Interviewer: Which surface of the target does the binder cover?

Designer: A patch of strands and adjoining loops on a PqqD family protein from Candidatus Competibacteraceae, mixing hydrophobic side chains, acidic ones and exposed backbone. The structures and binding effects discussed here all come from computer prediction, with none measured at the bench.

Interviewer: The target sequence is: MIHKNSILIASNDQVSADLAPETSENMVVLSLADGIYYELKDVAARVWSLVQQPRPFQTVLDKILEEYDVDPARCENDLLALAEDLNRRGLLEITPNPASQASDFCKSQ

The starting binder, an antibody Fv, is: VH: EVQLLESGGGLVQPGGSLRLSCAASGFTFSIVVMSWVRQAPGKGLEWVSAIFGSGSTAYYADSVKGRFTISRDNSKNTLYLQMNSLRAEDTAVYYCAKTLGGKGYWGQGTLVTVSS VL: DIQMTQSPSSLSASVGDRVTITCRASQSVSSLLNWYQQKPGKAPKLLIYAASKLESGVPSRFSGSGSGTDFTLTISSLQPEDFATYYCQQANVLPPWTFGQGTKVEIK

Predicted starting complex, target first:
């Protein structure tokens, strides 16, 4: 399950390239695991570029809403669907808030 | 099942033109990178051109730049190669290929003969 | 362009032999290397992708290895249907996608 603090990061098991460097609206991603070639366009391409570094889901969403004139609720749902699809394909890793409880060990200290 | 069927090959004079077509089925054509690859009689494989899903980005081998134009019609699931200023060295079987970055799937090919 | 050089250009072998074909890239292609089999009058057939991954339906006697610039296709026990020409292909994310010149495997 993806929530606002989940960390999104592109898998190491892929390589990608920007087809439209001037606009960054066209990305291609090759899965090294299955040999399948994926094309990402427009907002999806921008999302892909943002997750080349580890980022919370909410940070990615906020950046997209800042840069594109889109309905916030629809954008969130589309981003969730995209992240789940990329994760299912082995292209995106998602860490659902794994460290918050660990960092809160022994609150008594 | 993935199916690719080339057509439009034939005999043409040097300096002439020919347009190849490739009918695609069995996959979502509009999101797939498509290529043309050729093989001269008795020779190896040579990548010719590729076009990405939207049709806005195309690549060409140096040997065909300025003479060949790749295009696609996503509404018809069809890939095209317009070949102009044909030369004898363009004589080959031309294959339509689905995605050569990564796995490659190929049609049966169509023969182009450039001869006086 | 990345040049792909296969060795040998041809070889003769008997059924049951172990056959090794090599492919060298002029610059690193990581693991992005395919192997194809082609019989006369037929389109190439994918055998190996990502240097070492076996395509569905391909017999397990075919294997691939290597990364960077040096790659090997091995047929562990040659069968009558394996007499064909074999091509390596660099499969980087962006074109051009270049092929080796081919290795013809013939019956002895």
């Amino acid at each position: 399950m993806i929530h606002k603090n989940s960390i999104l990061i592109a898998s190491n098991d892929q390589v990608s390239a920007d087809l439209a460097p001037e606009t960054s609206e066209n990305m291609v991603v090759l899965s090294l695991a299955d040999g399948i070639y994926y094309e990402l366009k427009d907002v999806a391409a921008r999302v892909w570029s943002l997750v080349q570094q580890p980022r919370p889901f909410q940070t990615v969403l906020d950046k997209i809403l800042e840069e594109y004139d889109v309905d916030p609720a629809r954008c969130e749902n589309d981003l969730l669907a995209l992240a789940e699809d990329l994760n299912r394909r082995g292209l995106l890793e998602i860490t659902p808030n794994p460290a918050s409880q660990a960092s809160d060990f022994c609150k008594s200290q | 099942e993935v199916q690719l069927l080339e057509s439009g090959g034939g005999l043409v004079q040097p300096g002439g033109s020919l347009r190849l077509s490739c009918a695609a089925s069995g996959f979502t054509f509009s999101i797939v990178v498509m290529s043309w690859v050729r093989q001269a009689p008795g020779k190896g494989l040579e990548w010719v051109s590729a076009i990405f899903g939207s049709g806005s980005t195309a690549y060409y081998a140096d040997s065909v730049k300025g003479r060949f134009t790749i295009s696609r019609d996503n509404s018809k699931n069809t890939l095209y190669l317009q070949m102009n200023s044909l030369r004898a060295e363009d004589t080959a079987v031309y294959y339509c290929a689905k995605t050569l970055g990564g796995k490659g799937y190929w049609g049966q090919g169509t023969l182009v003969t450039v001869s006086s | 362009d990345i040049q792909m050089t296969q060795s040998p250009s041809s070889l003769s072998a008997s059924v049951g032999d172990r056959v090794t074909i090599t492919c060298r890239a002029s610059q690193s292609v990581s693991s992005l290397l395919n192997w194809y089999q082609q019989k006369p009058g037929k389109a190439p057939k994918l055998l190996i992708y990502a240097a070492s991954k076996l395509e569905s339906g391909v017999p397990s006697r075919f294997s691939g290895s290597g990364s960077g610039t040096d790659f090997t296709l091995t047929i562990s026990s040659l069968q009558p249907e394996d007499f064909a020409t074999y091509y390596c292909q660099q499969a980087n994310v962006l074109p051009p996608w270049t092929f080796g010149q081919g290795t013809k495997v013939e019956i002895k």

Numbering is sequential along each chain, with HC marking the binder's heavy chain and LC its light chain; unmarked residues are the target's. Where does the binder start out?

Designer: HC Phe52 lies against Leu19, Val28, Tyr37 and Glu39, while LC Val93 covers Val15, Ser16 and Ala17. This design is the first incumbent, the best so far, against which a variant is judged.

Interviewer: Take tyrosine in place of HC Ser30, histidine in place of HC Gly53 and arginine in place of HC Gly101. Ser30 has no steady contact, Gly53 hydrogen-bonds to Glu39 through its backbone, and Gly101 grazes Leu30 and Tyr37. What happens?

Designer: Computed binding goes down, and the variant has no reliable placement. Large side chains may crowd the glycine sites, but no single change can be blamed.

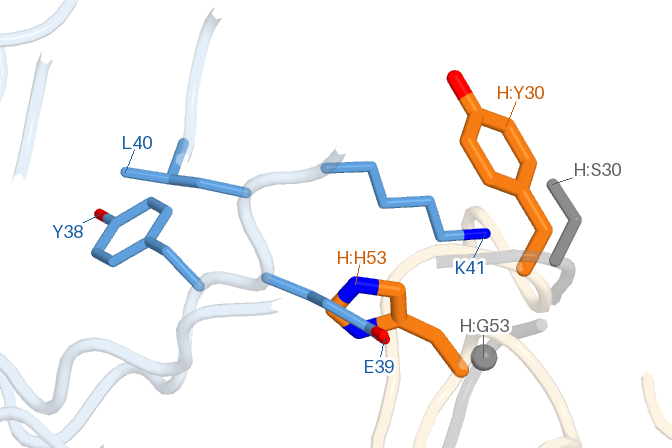
Histidine in place of HC Gly53 and tyrosine in place of HC Ser30, overlaid on the incumbent's pose near Glu39 and Lys41, with old side chains gray, new ones orange and target residues blue. Only one of the repeated predictions is pictured each time, with dashes for its possible hydrogen bonds; the description keeps to bonds found in a majority of the models.

Interviewer: What about leucine in place of HC Phe52, with glutamine in place of HC Thr57? Both are in CDR-H2, where the ring covers Leu19, Val28, Tyr37 and Glu39, and the threonine brushes Leu19 and Asn26.

Designer: The pair sends computed binding down and leaves the pose uncertain. Leucine may cover that patch less well than a flat ring, though glutamine could also contribute.

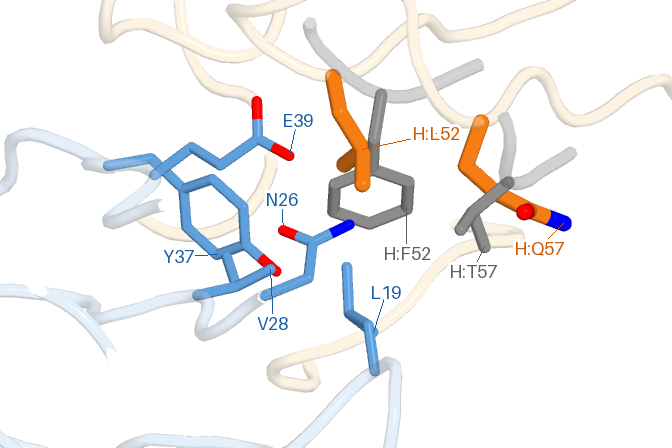
Leucine in place of HC Phe52 and glutamine in place of HC Thr57, near Leu19, Val28 and Tyr37.

Interviewer: Consider alanine in place of HC Gly53, serine in place of HC Gly102 and proline in place of LC Leu94. Gly53 bonds to Glu39, Gly102 skims Leu30 and Gly35, and Leu94 touches Ala17 and Leu19.

Designer: Computed binding holds about level, so the incumbent stays. HC Ala53 keeps the backbone bond, HC Ser102 bonds to Ala33's backbone, and LC Pro94 retains Leu19. Contacts around Tyr37 reshuffle, and gains may offset losses.

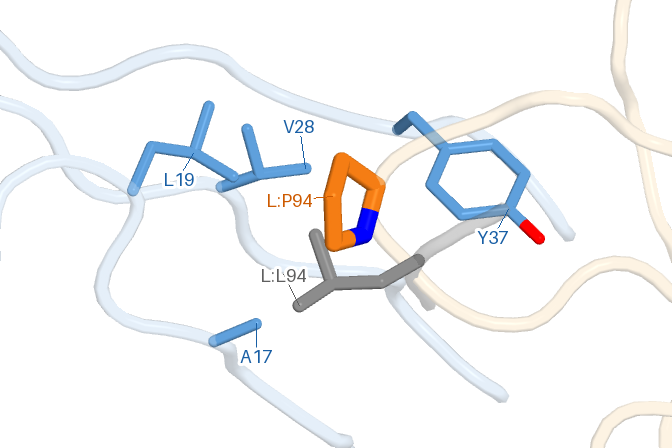
Proline in place of LC Leu94, near Ala17 and Leu19.

Interviewer: And threonine in place of HC Gly53, proline in place of HC Gly101 and asparagine in place of LC Leu32? The glycines meet Glu39 and the Leu30–Tyr37 area respectively; the leucine rests on the target's Leu30 and Leu32.

Designer: Down goes computed binding, with no dependable pose. Asparagine is a polar partner for two leucines, and replacing glycines restricts the loops; either could be responsible.

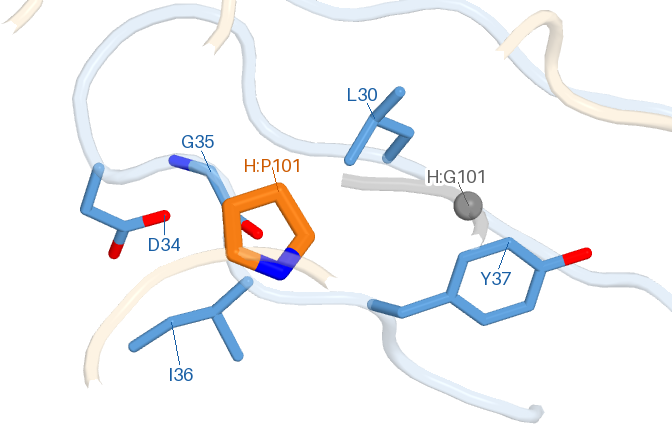
Proline in place of HC Gly101, overlaid on the incumbent's pose near Leu30 and Tyr37.

Interviewer: How does leucine in place of LC Tyr49 fare? That framework residue leans on Asp34.

Designer: Computed binding is roughly unchanged, and the change is not kept. The pose is too uncertain to say what leucine touches.

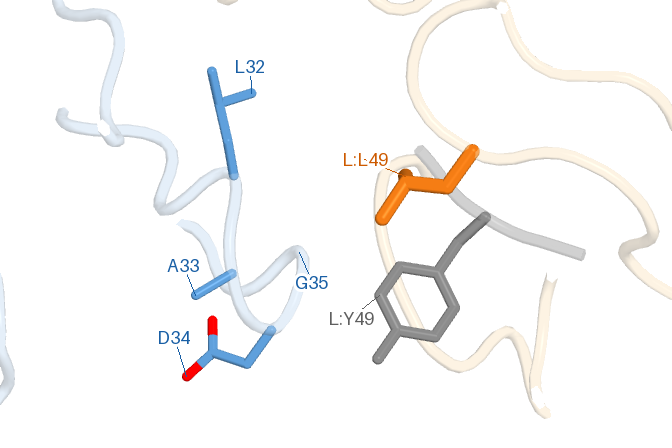
Leucine in place of LC Tyr49, near Ala33 and Asp34.

Interviewer: Now asparagine in place of HC Thr57, which brushes Leu19 and Asn26, and valine in place of LC Leu32, which sits on the target's Leu30 and Leu32.

Designer: Computed binding goes up, and both enter the incumbent. HC Asn57 hydrogen-bonds to Glu39, and LC Val32 keeps Leu30. Elsewhere, LC Tyr49 bonds to Ala33's backbone and LC Trp97 meets Tyr37. A shorter hydrophobic side chain may let the light chain settle closer, but the changes share the credit.

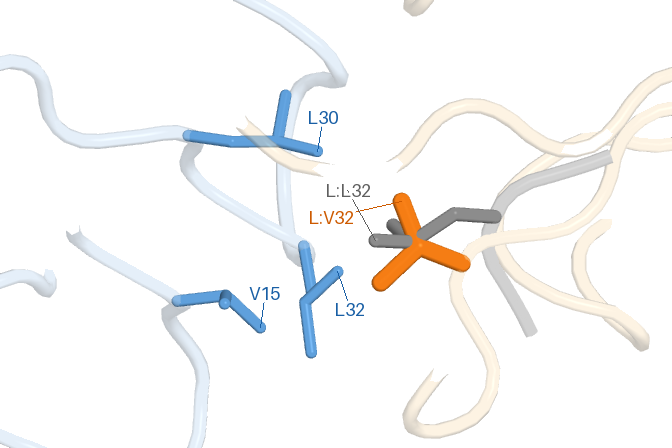
Valine in place of LC Leu32, near the target's Val15, Leu30 and Leu32.

Interviewer: Suppose we put leucine in place of HC Asn57, the partner of Glu39, and valine in place of LC Leu94, now touching Ala17, Leu19 and Val28.

Designer: There is little movement in computed binding, so neither stays. HC Leu57 trades the hydrogen bond for contact with Leu19, while LC Val94 hardly reaches Ala17 and Leu19. One leucine may compensate for the other.

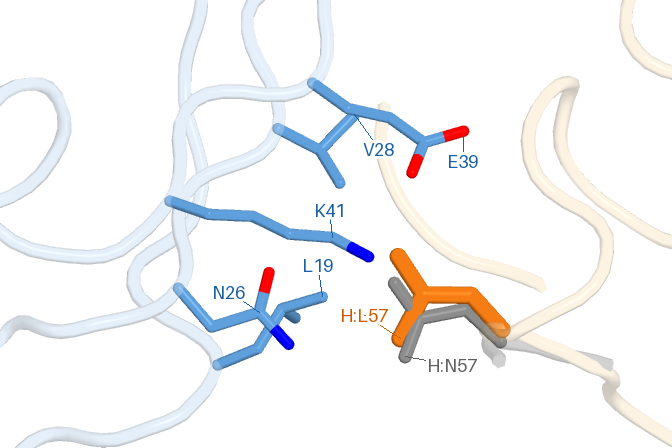
Leucine in place of HC Asn57, near Leu19, Asn26 and Glu39.

Interviewer: What of methionine in place of HC Tyr59, which grazes Leu19, and phenylalanine in place of LC Val32, which rests on Leu30?

Designer: Computed binding drops, and no clear pose emerges. The ring may be too bulky beside Leu30, although losing the tyrosine could matter too.

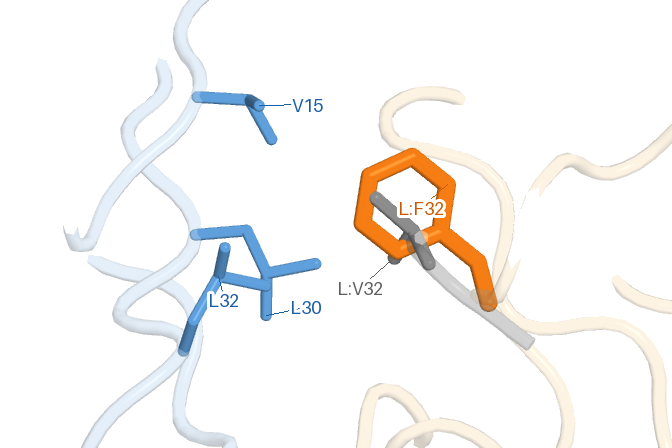
Phenylalanine in place of LC Val32, near the target's Val15, Leu30 and Leu32.

Interviewer: In CDR-L3, the backbone of LC Ala91 bonds to Tyr37. What does glutamate in place of LC Ala91 do?

Designer: It takes computed binding down, leaving the placement unresolved. A negative charge is probably costly to bury beside Tyr37, on a face already carrying Asp34 and Glu39.

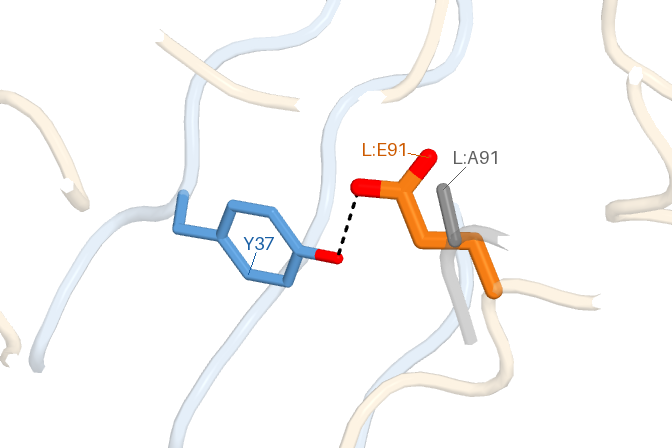
Glutamate in place of LC Ala91, beside Tyr37.

Interviewer: Its neighbor also bonds to Tyr37 through the backbone. How about glycine in place of LC Asn92?

Designer: With that change alone computed binding goes up, making a new incumbent. LC Gly92 keeps the same bond, so the contacts don't explain the gain. Perhaps glycine relieves strain in the loop.

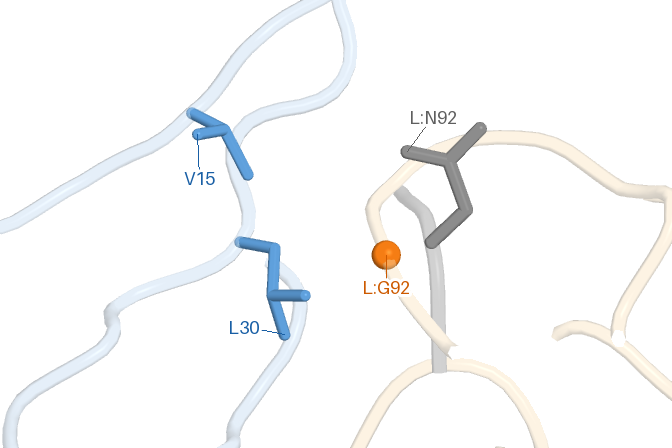
Glycine in place of LC Asn92, near Val15 and Leu30.

Interviewer: And glutamine in place of LC Ala91, which by now has no steady contact?

Designer: Computed binding stays much the same, as does the incumbent. Glutamine lies against Tyr37 and hydrogen-bonds to it, and LC Lys53 bonds to the backbone of the target's Leu32. However, HC Lys103 loses Gly35 and LC Tyr49 loses Ala33. Since glutamine is about glutamate's size, the earlier trouble looks like charge.

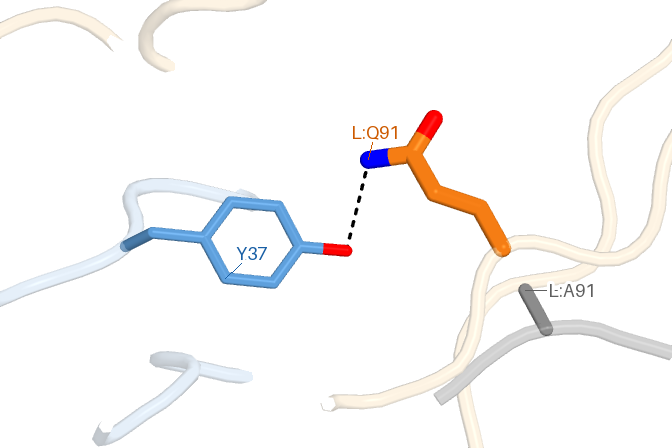
Glutamine in place of LC Ala91, beside Tyr37.

Interviewer: Take phenylalanine in place of HC Thr99, and tryptophan in place of both LC Val93 and LC Leu94. Thr99 touches Tyr37 and Leu94 touches Ala17. Val93 covers Val15, Ser16, Ala17 and Val28, with a backbone bond to Tyr37.

Designer: Computed binding goes down sharply, without a trustworthy pose. Together the large aromatics probably overfill the center of the interface.

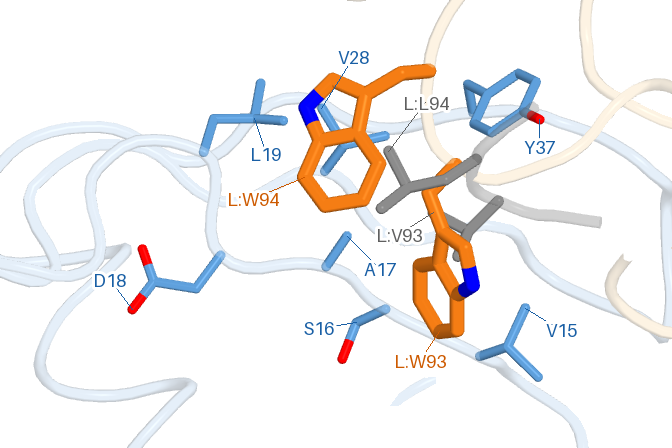
Tryptophan in place of LC Val93 and LC Leu94, near Val15, Ala17, Val28 and Tyr37.

Interviewer: What about tyrosine in place of HC Phe52, alanine in place of LC Tyr49 and histidine in place of LC Lys53? Phe52 meets Leu19, Val28 and Tyr37. Tyr49 bonds to Ala33's backbone and touches Asp34 and Gly35, while Lys53 lies along the target's Leu32 and Ala33.

Designer: The result is a steep fall in computed binding, and the pose is unsettled. The added hydroxyl may suit the hydrophobic patch poorly, or the light chain may lose its hold around Ala33.

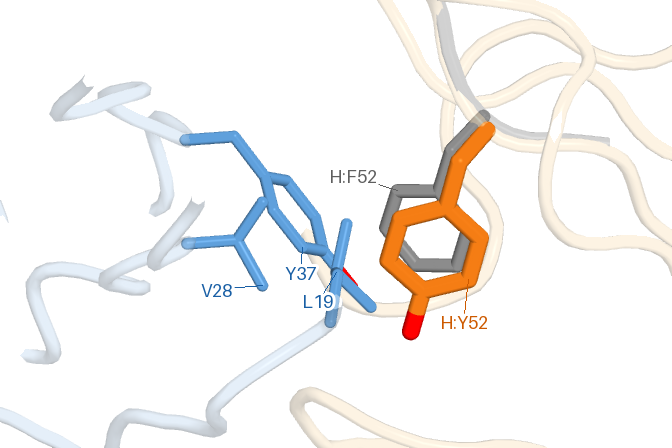
Tyrosine in place of HC Phe52, overlaid on the incumbent's pose near Leu19, Val28 and Tyr37.

Interviewer: Consider histidine in place of HC Ser54, lysine in place of LC Ser30 and glutamine in place of LC Ala91. None of the old residues has a steady contact.

Designer: Computed binding goes up a long way, and all three join the incumbent. HC His54 hydrogen-bonds to Glu39 through backbone and side chain, and touches Lys41. LC Lys30 lies on the target's Val15 and Leu32. LC Gln91 rests on Tyr37 and bonds to Gly35's backbone, while HC Thr99 and HC Lys103 lose their contacts with those residues. Glutamine alone made little difference, so the gain plausibly needs histidine, lysine or both, extending the interface at its edges.

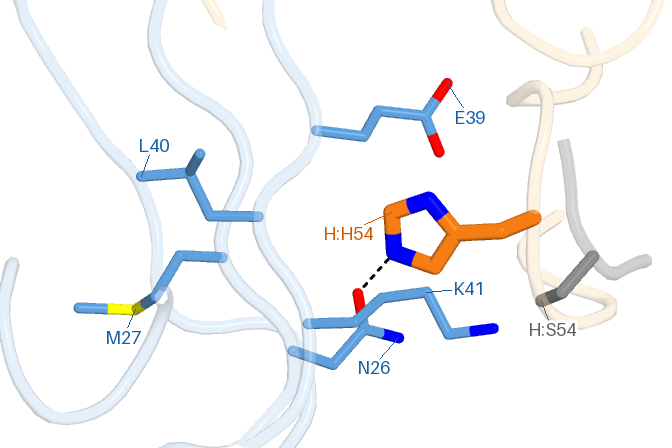
Histidine in place of HC Ser54, near Glu39 and Lys41.

Interviewer: And threonine in place of HC Asn57, which now touches Leu19 and bonds to Asn26?

Designer: Computed binding is essentially level, and asparagine stays. Threonine keeps Leu19 without the Asn26 bond, suggesting that bond adds little.

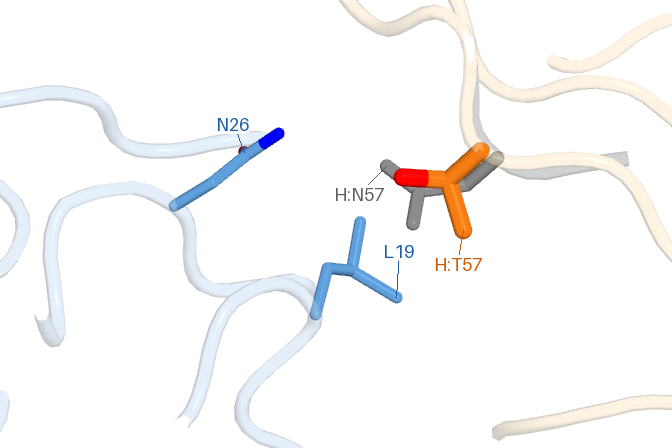
Threonine in place of HC Asn57, near Leu19 and Asn26.

Interviewer: Which design is best overall?

Designer: The one carrying HC His54 and Asn57 with LC Lys30, Val32, Gln91 and Gly92. Its computed binding is far above the start's, and its interface is modelled with moderate confidence.

Its sequence is: VH: EVQLLESGGGLVQPGGSLRLSCAASGFTFSIVVMSWVRQAPGKGLEWVSAIFGHGSNAYYADSVKGRFTISRDNSKNTLYLQMNSLRAEDTAVYYCAKTLGGKGYWGQGTLVTVSS VL: DIQMTQSPSSLSASVGDRVTITCRASQSVKSVLNWYQQKPGKAPKLLIYAASKLESGVPSRFSGSGSGTDFTLTISSLQPEDFATYYCQQQGVLPPWTFGQGTKVEIK

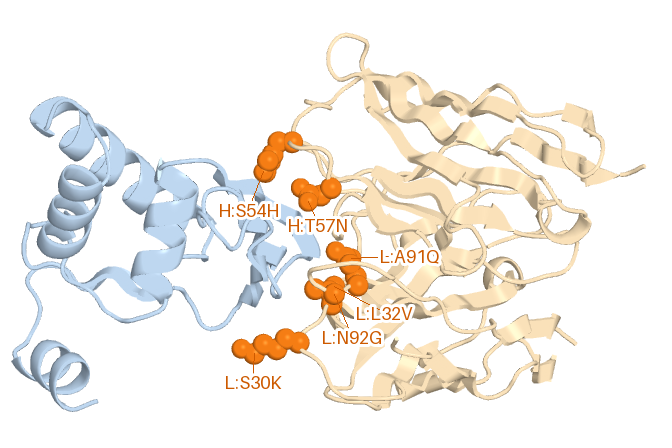
The whole final complex, with the target pale blue, the binder pale orange and side chains that differ from the start as orange spheres.

Interviewer: What does this target want from a binder?

Designer: The predictions favor enclosing Tyr37 with HC Val33, HC Phe52, LC Gln91 and LC Trp97, while glycine at LC 92 offers it a backbone bond. They favor compact hydrophobic side chains at LC 32 and 93 over Leu30 and its surroundings. At the edges, the best design meets Glu39 with HC Gly53 and His54, and lays LC Lys30 across the target's Val15 and Leu32. HC 57 appears tolerant.

The clearest thing to avoid is negative charge at LC 91. On weaker evidence, from combined changes, the predictions also disfavor replacing HC Phe52, enlarging HC Gly53 beyond alanine, putting a polar or aromatic residue at LC 32, and crowding the center with large rings.